# Weighing swaps in a nanobody against a DUF7669 protein

Our target is a DUF7669 domain-containing protein from Deinococcus. The site of interest spans helices and their neighbouring loops.

Target sequence: MTCREAILDAIRDLLRGREDQTFTPVEVALFMLAREAPYKELTIRGTISHLMCTDEPDPTGRRSQELERVGRGRYRLR

Starting nanobody: QLQLVESGGGLVQPGGSLRLSCEASGSISSIQVMAWYRQAPGKQRELVAWIFMGGIPGYADSVKGRFTISRDNAKNTVYLQMNSLRPEDTAIYYCAAWTTEDGSIARHWGKGTPVTVSS

All structures and outcomes here come from computation, and none has been measured. Residues are numbered sequentially along each chain, without an antibody scheme, and every swap is in the binder.

## G54->S and I56->R

True or false: would G54->S with I56->R be expected to outperform the starting design?

Prediction: False, it would underperform.

These CDR2 swaps add a hydroxyl and a positive charge. Neither design has a reliable pose, so contacts cannot explain the result.

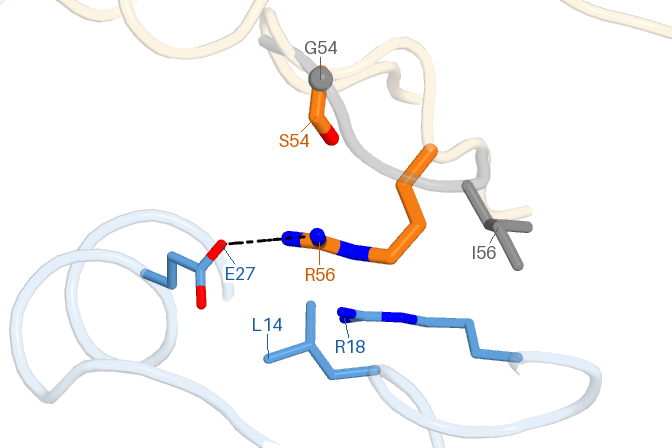
G54->S and I56->R near target L14, R18 and E27, with the old binder overlaid on the new pose (old side chains gray, new orange, target blue). Here and below, any dashes link polar atoms that lie close in one sampled model; the text goes by what most predictions agree on, which may be fewer bonds.

## G54->T and W98->V

Relative to the start, is the variant with G54->T and W98->V a tighter or looser binder?

Prediction: Looser.

Threonine restricts a flexible CDR2 position, and valine replaces a large CDR3 ring. With placement still uncertain, we cannot assign blame.

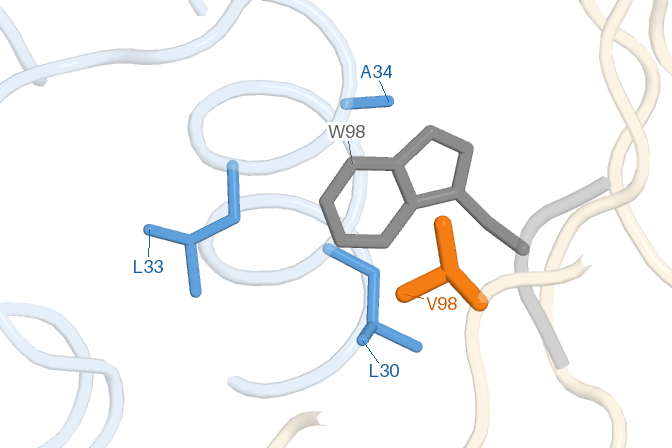
W98->V beside target L30, L33 and A34.

## F52->T and W98->F

If the binder carried F52->T and W98->F, would its modelled binding get stronger?

Prediction: No, it would weaken.

CDR2 loses an aromatic ring and CDR3 gets a smaller one. Again there is no dependable pose to interpret, and we keep the starting design.

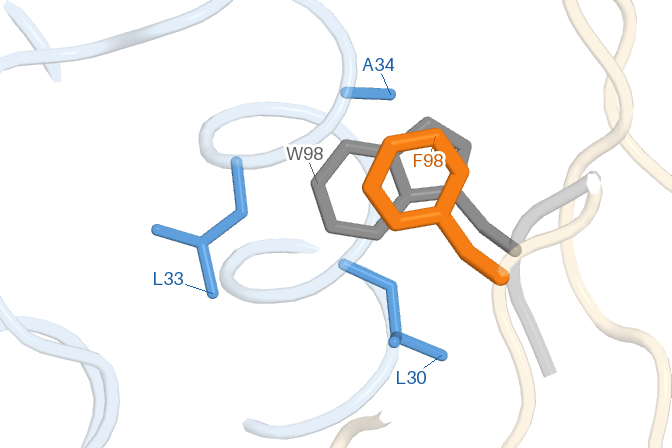
W98->F beside target L30, L33 and A34.

## F52->W and G54->Y

Which label fits F52->W with G54->Y: beneficial, detrimental or neutral?

Prediction: Beneficial.

We now have a credible pose. In CDR2, W52 rests against target L14, E27 and F31, while Y54 hydrogen-bonds to target R18 and E27. Tyrosine offers reach and a hydroxyl that glycine lacks, which may help anchor the loop, although we cannot separate the two swaps. Both go forward in the best design so far.

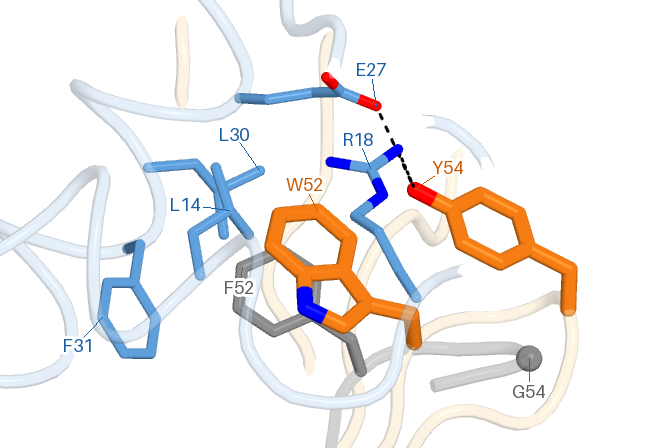
F52->W and G54->Y among target L14, R18, E27, L30 and F31.

## I56->K and I105->V

Is I56->K with I105->V likely to harm binding?

Prediction: Yes, likely harmful.

Before the swaps, I56 in CDR2 meets target G17 and R18, and I105 in CDR3 lies against target V26, A29, L30 and E41. Afterwards the pose is uncertain. Lysine may be repelled by the arginine, or valine may be too short to cover the helical patch.

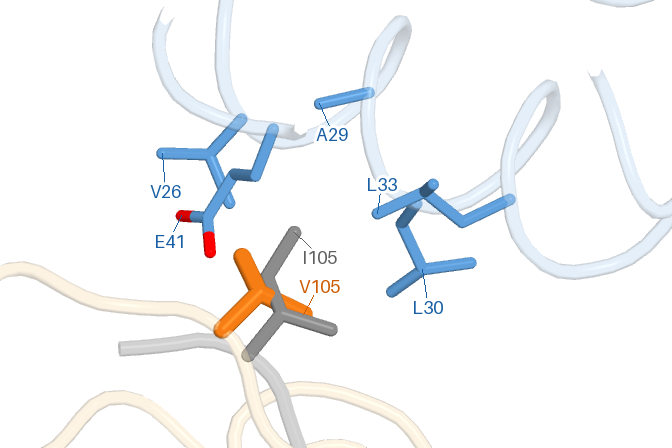
I105->V near target V26, A29, L30, L33 and E41.

## W98->V and G103->Y

True or false: would W98->V with G103->Y be expected to beat the best design so far?

Prediction: False, it would fall far behind.

In CDR3, W98 covers target L30, L33 and A34, and G103 makes a backbone hydrogen bond with target R45. The variant has no convincing placement. Valine probably covers less of that nonpolar surface, and tyrosine may disfavor a backbone shape that glycine allows.

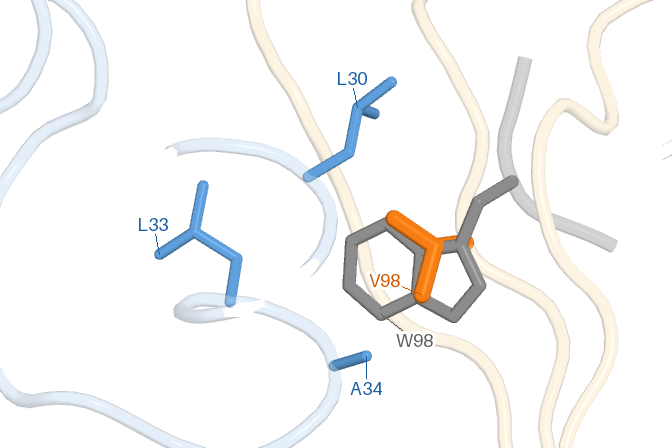
W98->V with target L30, L33 and A34.

## V33->T and G103->K

Do V33->T and G103->K make a tighter or looser binder than the best design so far?

Prediction: Much looser.

V33 in CDR1 touches target L30, so threonine would bring a hydroxyl to a nonpolar contact. Lysine would put positive charge near target R45, the partner of binder G103. Either could explain why the pose becomes unreliable.

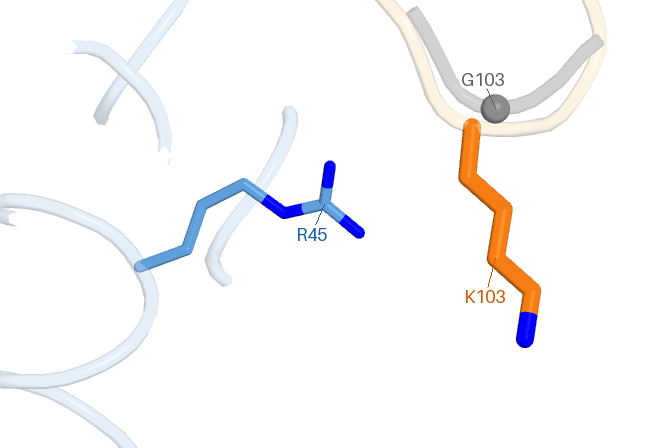
G103->K beside target R45.

## W52->M and T100->Y

Would W52->M with T100->Y strengthen the computed binding?

Prediction: No, it would stay about the same.

M52 keeps tryptophan's contacts with target L14 and F31 but loses E27. In CDR3, T100 only grazes target V26 and L30, whereas Y100 settles against V26. Binder W50 also picks up target R35. Gains and losses may cancel, and neither swap is kept.

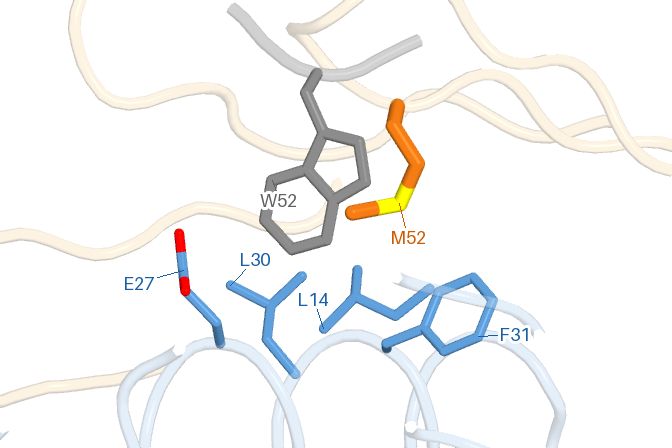
W52->M near target L14, E27, L30 and F31.

## W52->T and I56->A

Would you call W52->T with I56->A beneficial, detrimental or neutral?

Prediction: Strongly beneficial.

Both CDR2 side chains shrink, and the pose shifts. T52 retains only target F31, while position 56 moves from target G17 and R18 to R16. Elsewhere, binder V33 reaches target F31, and the framework engages target E36 through packing by Y37 and a backbone hydrogen bond from L47.

Less bulk plausibly lets the nanobody settle more broadly. Threonine at 52 also appears in an earlier losing variant, so context seems to matter. This becomes the best design so far.

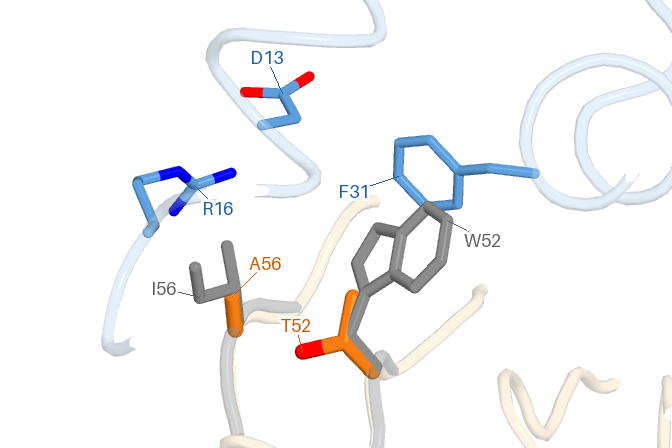
W52->T and I56->A near target D13, R16 and F31, with the old binder overlaid on the new pose.

## P57->S and T99->P

Is P57->S with T99->P likely to hurt binding?

Prediction: Yes, likely very harmful.

P57 in CDR2 has a backbone hydrogen bond with target R16, and T99 in CDR3 brushes target L30. The variant sits differently, and neither new residue holds a steady contact. Because proline constrains the backbone, removing one and adding another may reshape both loops.

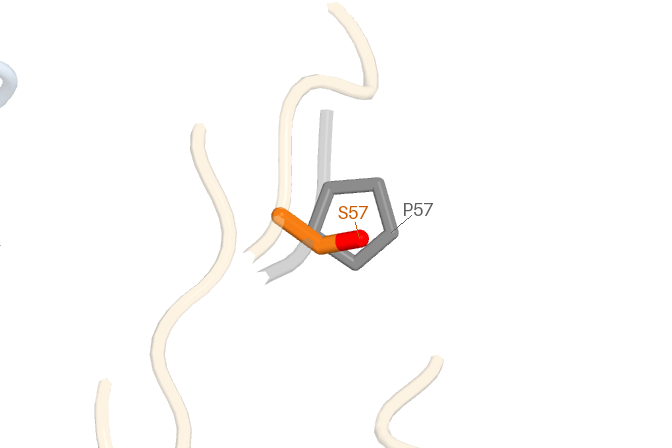
P57->S, with the old binder overlaid on the new pose.

## Q32->W and I105->S

True or false: would Q32->W with I105->S be expected to outperform the best design so far?

Prediction: False, it would do far worse.

Q32 in CDR1 leans on target L30, and I105 spans target V26, A29, L30 and E41. No trustworthy pose survives the swaps. Small, polar serine seems ill suited to that largely nonpolar patch, though tryptophan could also crowd the interface.

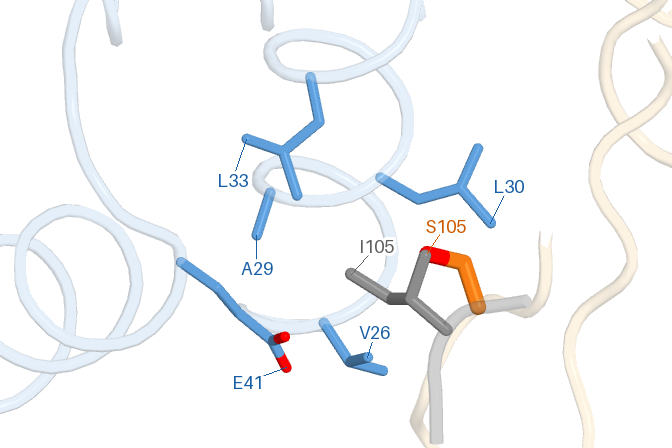
I105->S near target V26, A29, L30, L33 and E41, with the variant overlaid on the earlier pose.

## T99->W and T100->I

Is the variant with T99->W and T100->I tighter or looser than the best design so far?

Prediction: Tighter.

Where T100 only skims target V26 and L30, I100 packs against both and against E27, as suits a larger nonpolar side chain. W99, like the threonine before it, hardly reaches target L30. The contacts point toward isoleucine, but no variant isolates it. We carry both swaps forward.

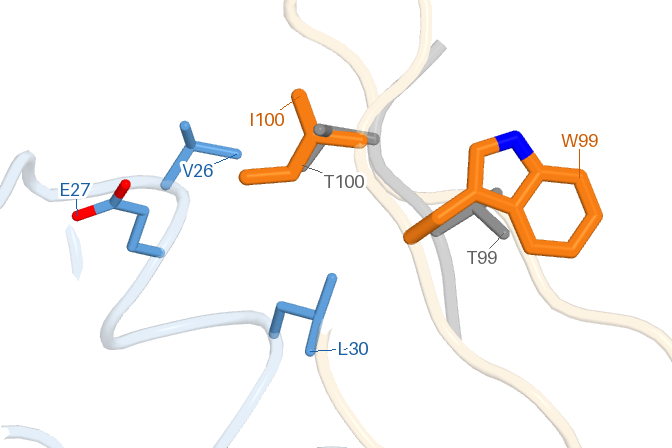
T99->W and T100->I beside target V26, E27 and L30.

## T52->W and A56->Q

If the binder carried T52->W and A56->Q, would its modelled binding get stronger?

Prediction: No, it would weaken sharply.

W52 adds target L14 and L30 to the existing F31 contact, and Q56 stays on target R16. Yet binder V33 loses target F31, and binder W50 loses target D13. Extra bulk here may hold other residues away from the surface.

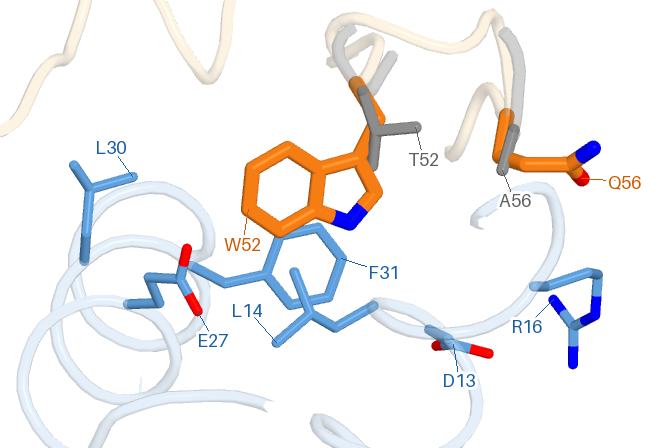
T52->W and A56->Q among target D13, L14, R16, E27, L30 and F31.

## V33->W and A56->W

Which label fits V33->W with A56->W: beneficial, detrimental or neutral?

Prediction: Strongly detrimental.

Position 33 still meets target L30 and F31, and position 56 still meets target R16. However, binder Q32, L47 and W50 lose their packing against target L30, E36 and D13, respectively. The large rings find no new partners and may wedge the surfaces apart.

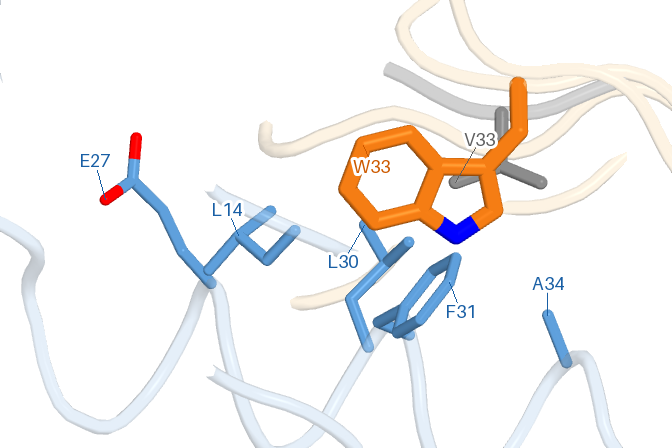
V33->W among target L14, E27, L30, F31 and A34.

## W50->V and I100->N

Is W50->V with I100->N likely to harm binding?

Prediction: Yes, likely harmful.

In CDR2, V50 keeps target F31 and R35 but loses D13. N100 keeps target V26 but loses E27 and L30. Binder G103 gains a backbone hydrogen bond with target R45, while binder V33 leaves target F31. The lost packing apparently outweighs that bond.

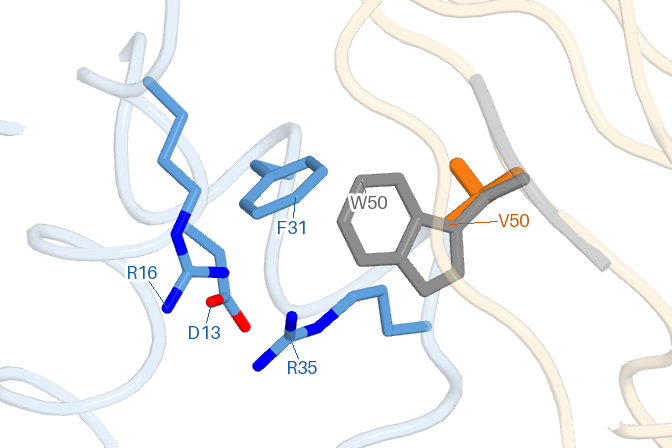
W50->V near target D13, R16, F31 and R35.

## V33->T and I105->L

True or false: would V33->T with I105->L be expected to beat the best design so far?

Prediction: False, it would underperform by a wide margin.

Binder V33 sits against target L30 and F31, and I105 against target V26, A29, L30 and E41. Both swaps roughly preserve size, yet the variant cannot be placed reliably. Polarity at 33, altered branching at 105, or both may be responsible.

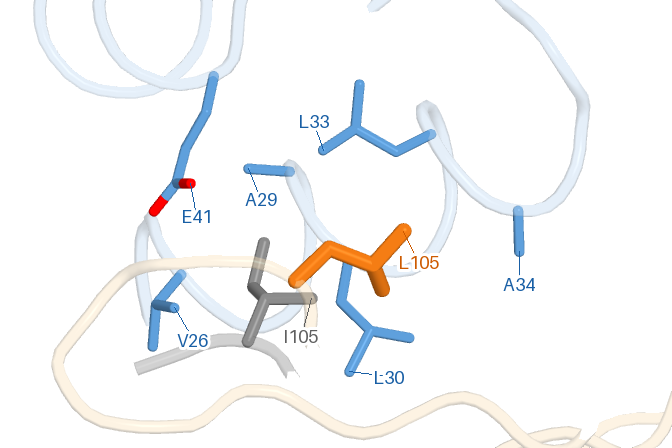
I105->L near target V26, A29, L30, L33, A34 and E41, with the variant overlaid on the earlier pose.

## What does this target want?

The best design overall carries F52->T, G54->Y, I56->A, T99->W and T100->I. It ranks far above the start and has a confidently predicted interface.

Its sequence: QLQLVESGGGLVQPGGSLRLSCEASGSISSIQVMAWYRQAPGKQRELVAWITMYGAPGYADSVKGRFTISRDNAKNTVYLQMNSLRPEDTAIYYCAAWWIEDGSIARHWGKGTPVTVSS

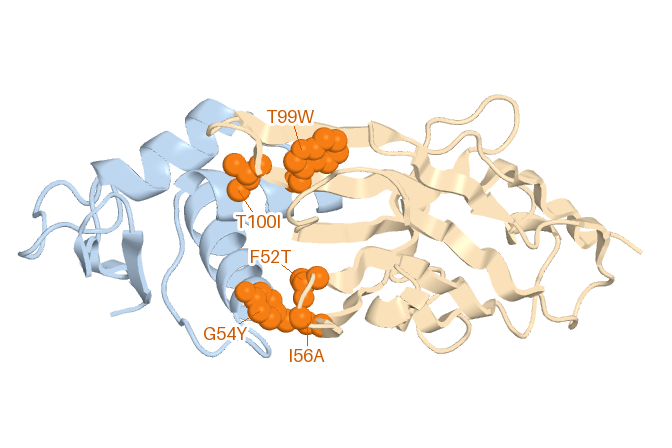
The whole complex, with the target pale blue, the binder pale orange and side chains that differ from the start as orange spheres.

The predictions favor nonpolar cover for the helical face formed by target V26, A29, L30, F31, L33 and A34. The binder supplies it with compact V33, aromatic W98 and branched I100 and I105, helped by Q32.

In CDR2, they favor small side chains at 52 and 56 alongside larger aromatics: W50 against target D13, F31 and R35, and Y54, which now packs against target G17 and R18. Binder P57, L47 and Y37 add hydrogen bonds involving backbone atoms, with target R16, E36 and A34, respectively.

They disfavor polar or bulky residues at 33, smaller ones at 50 and 98, renewed bulk at 52 and 56, replacement of G103 or I105, and moving proline from 57 to 99. Since every swap comes paired with another, each of these preferences remains an inference.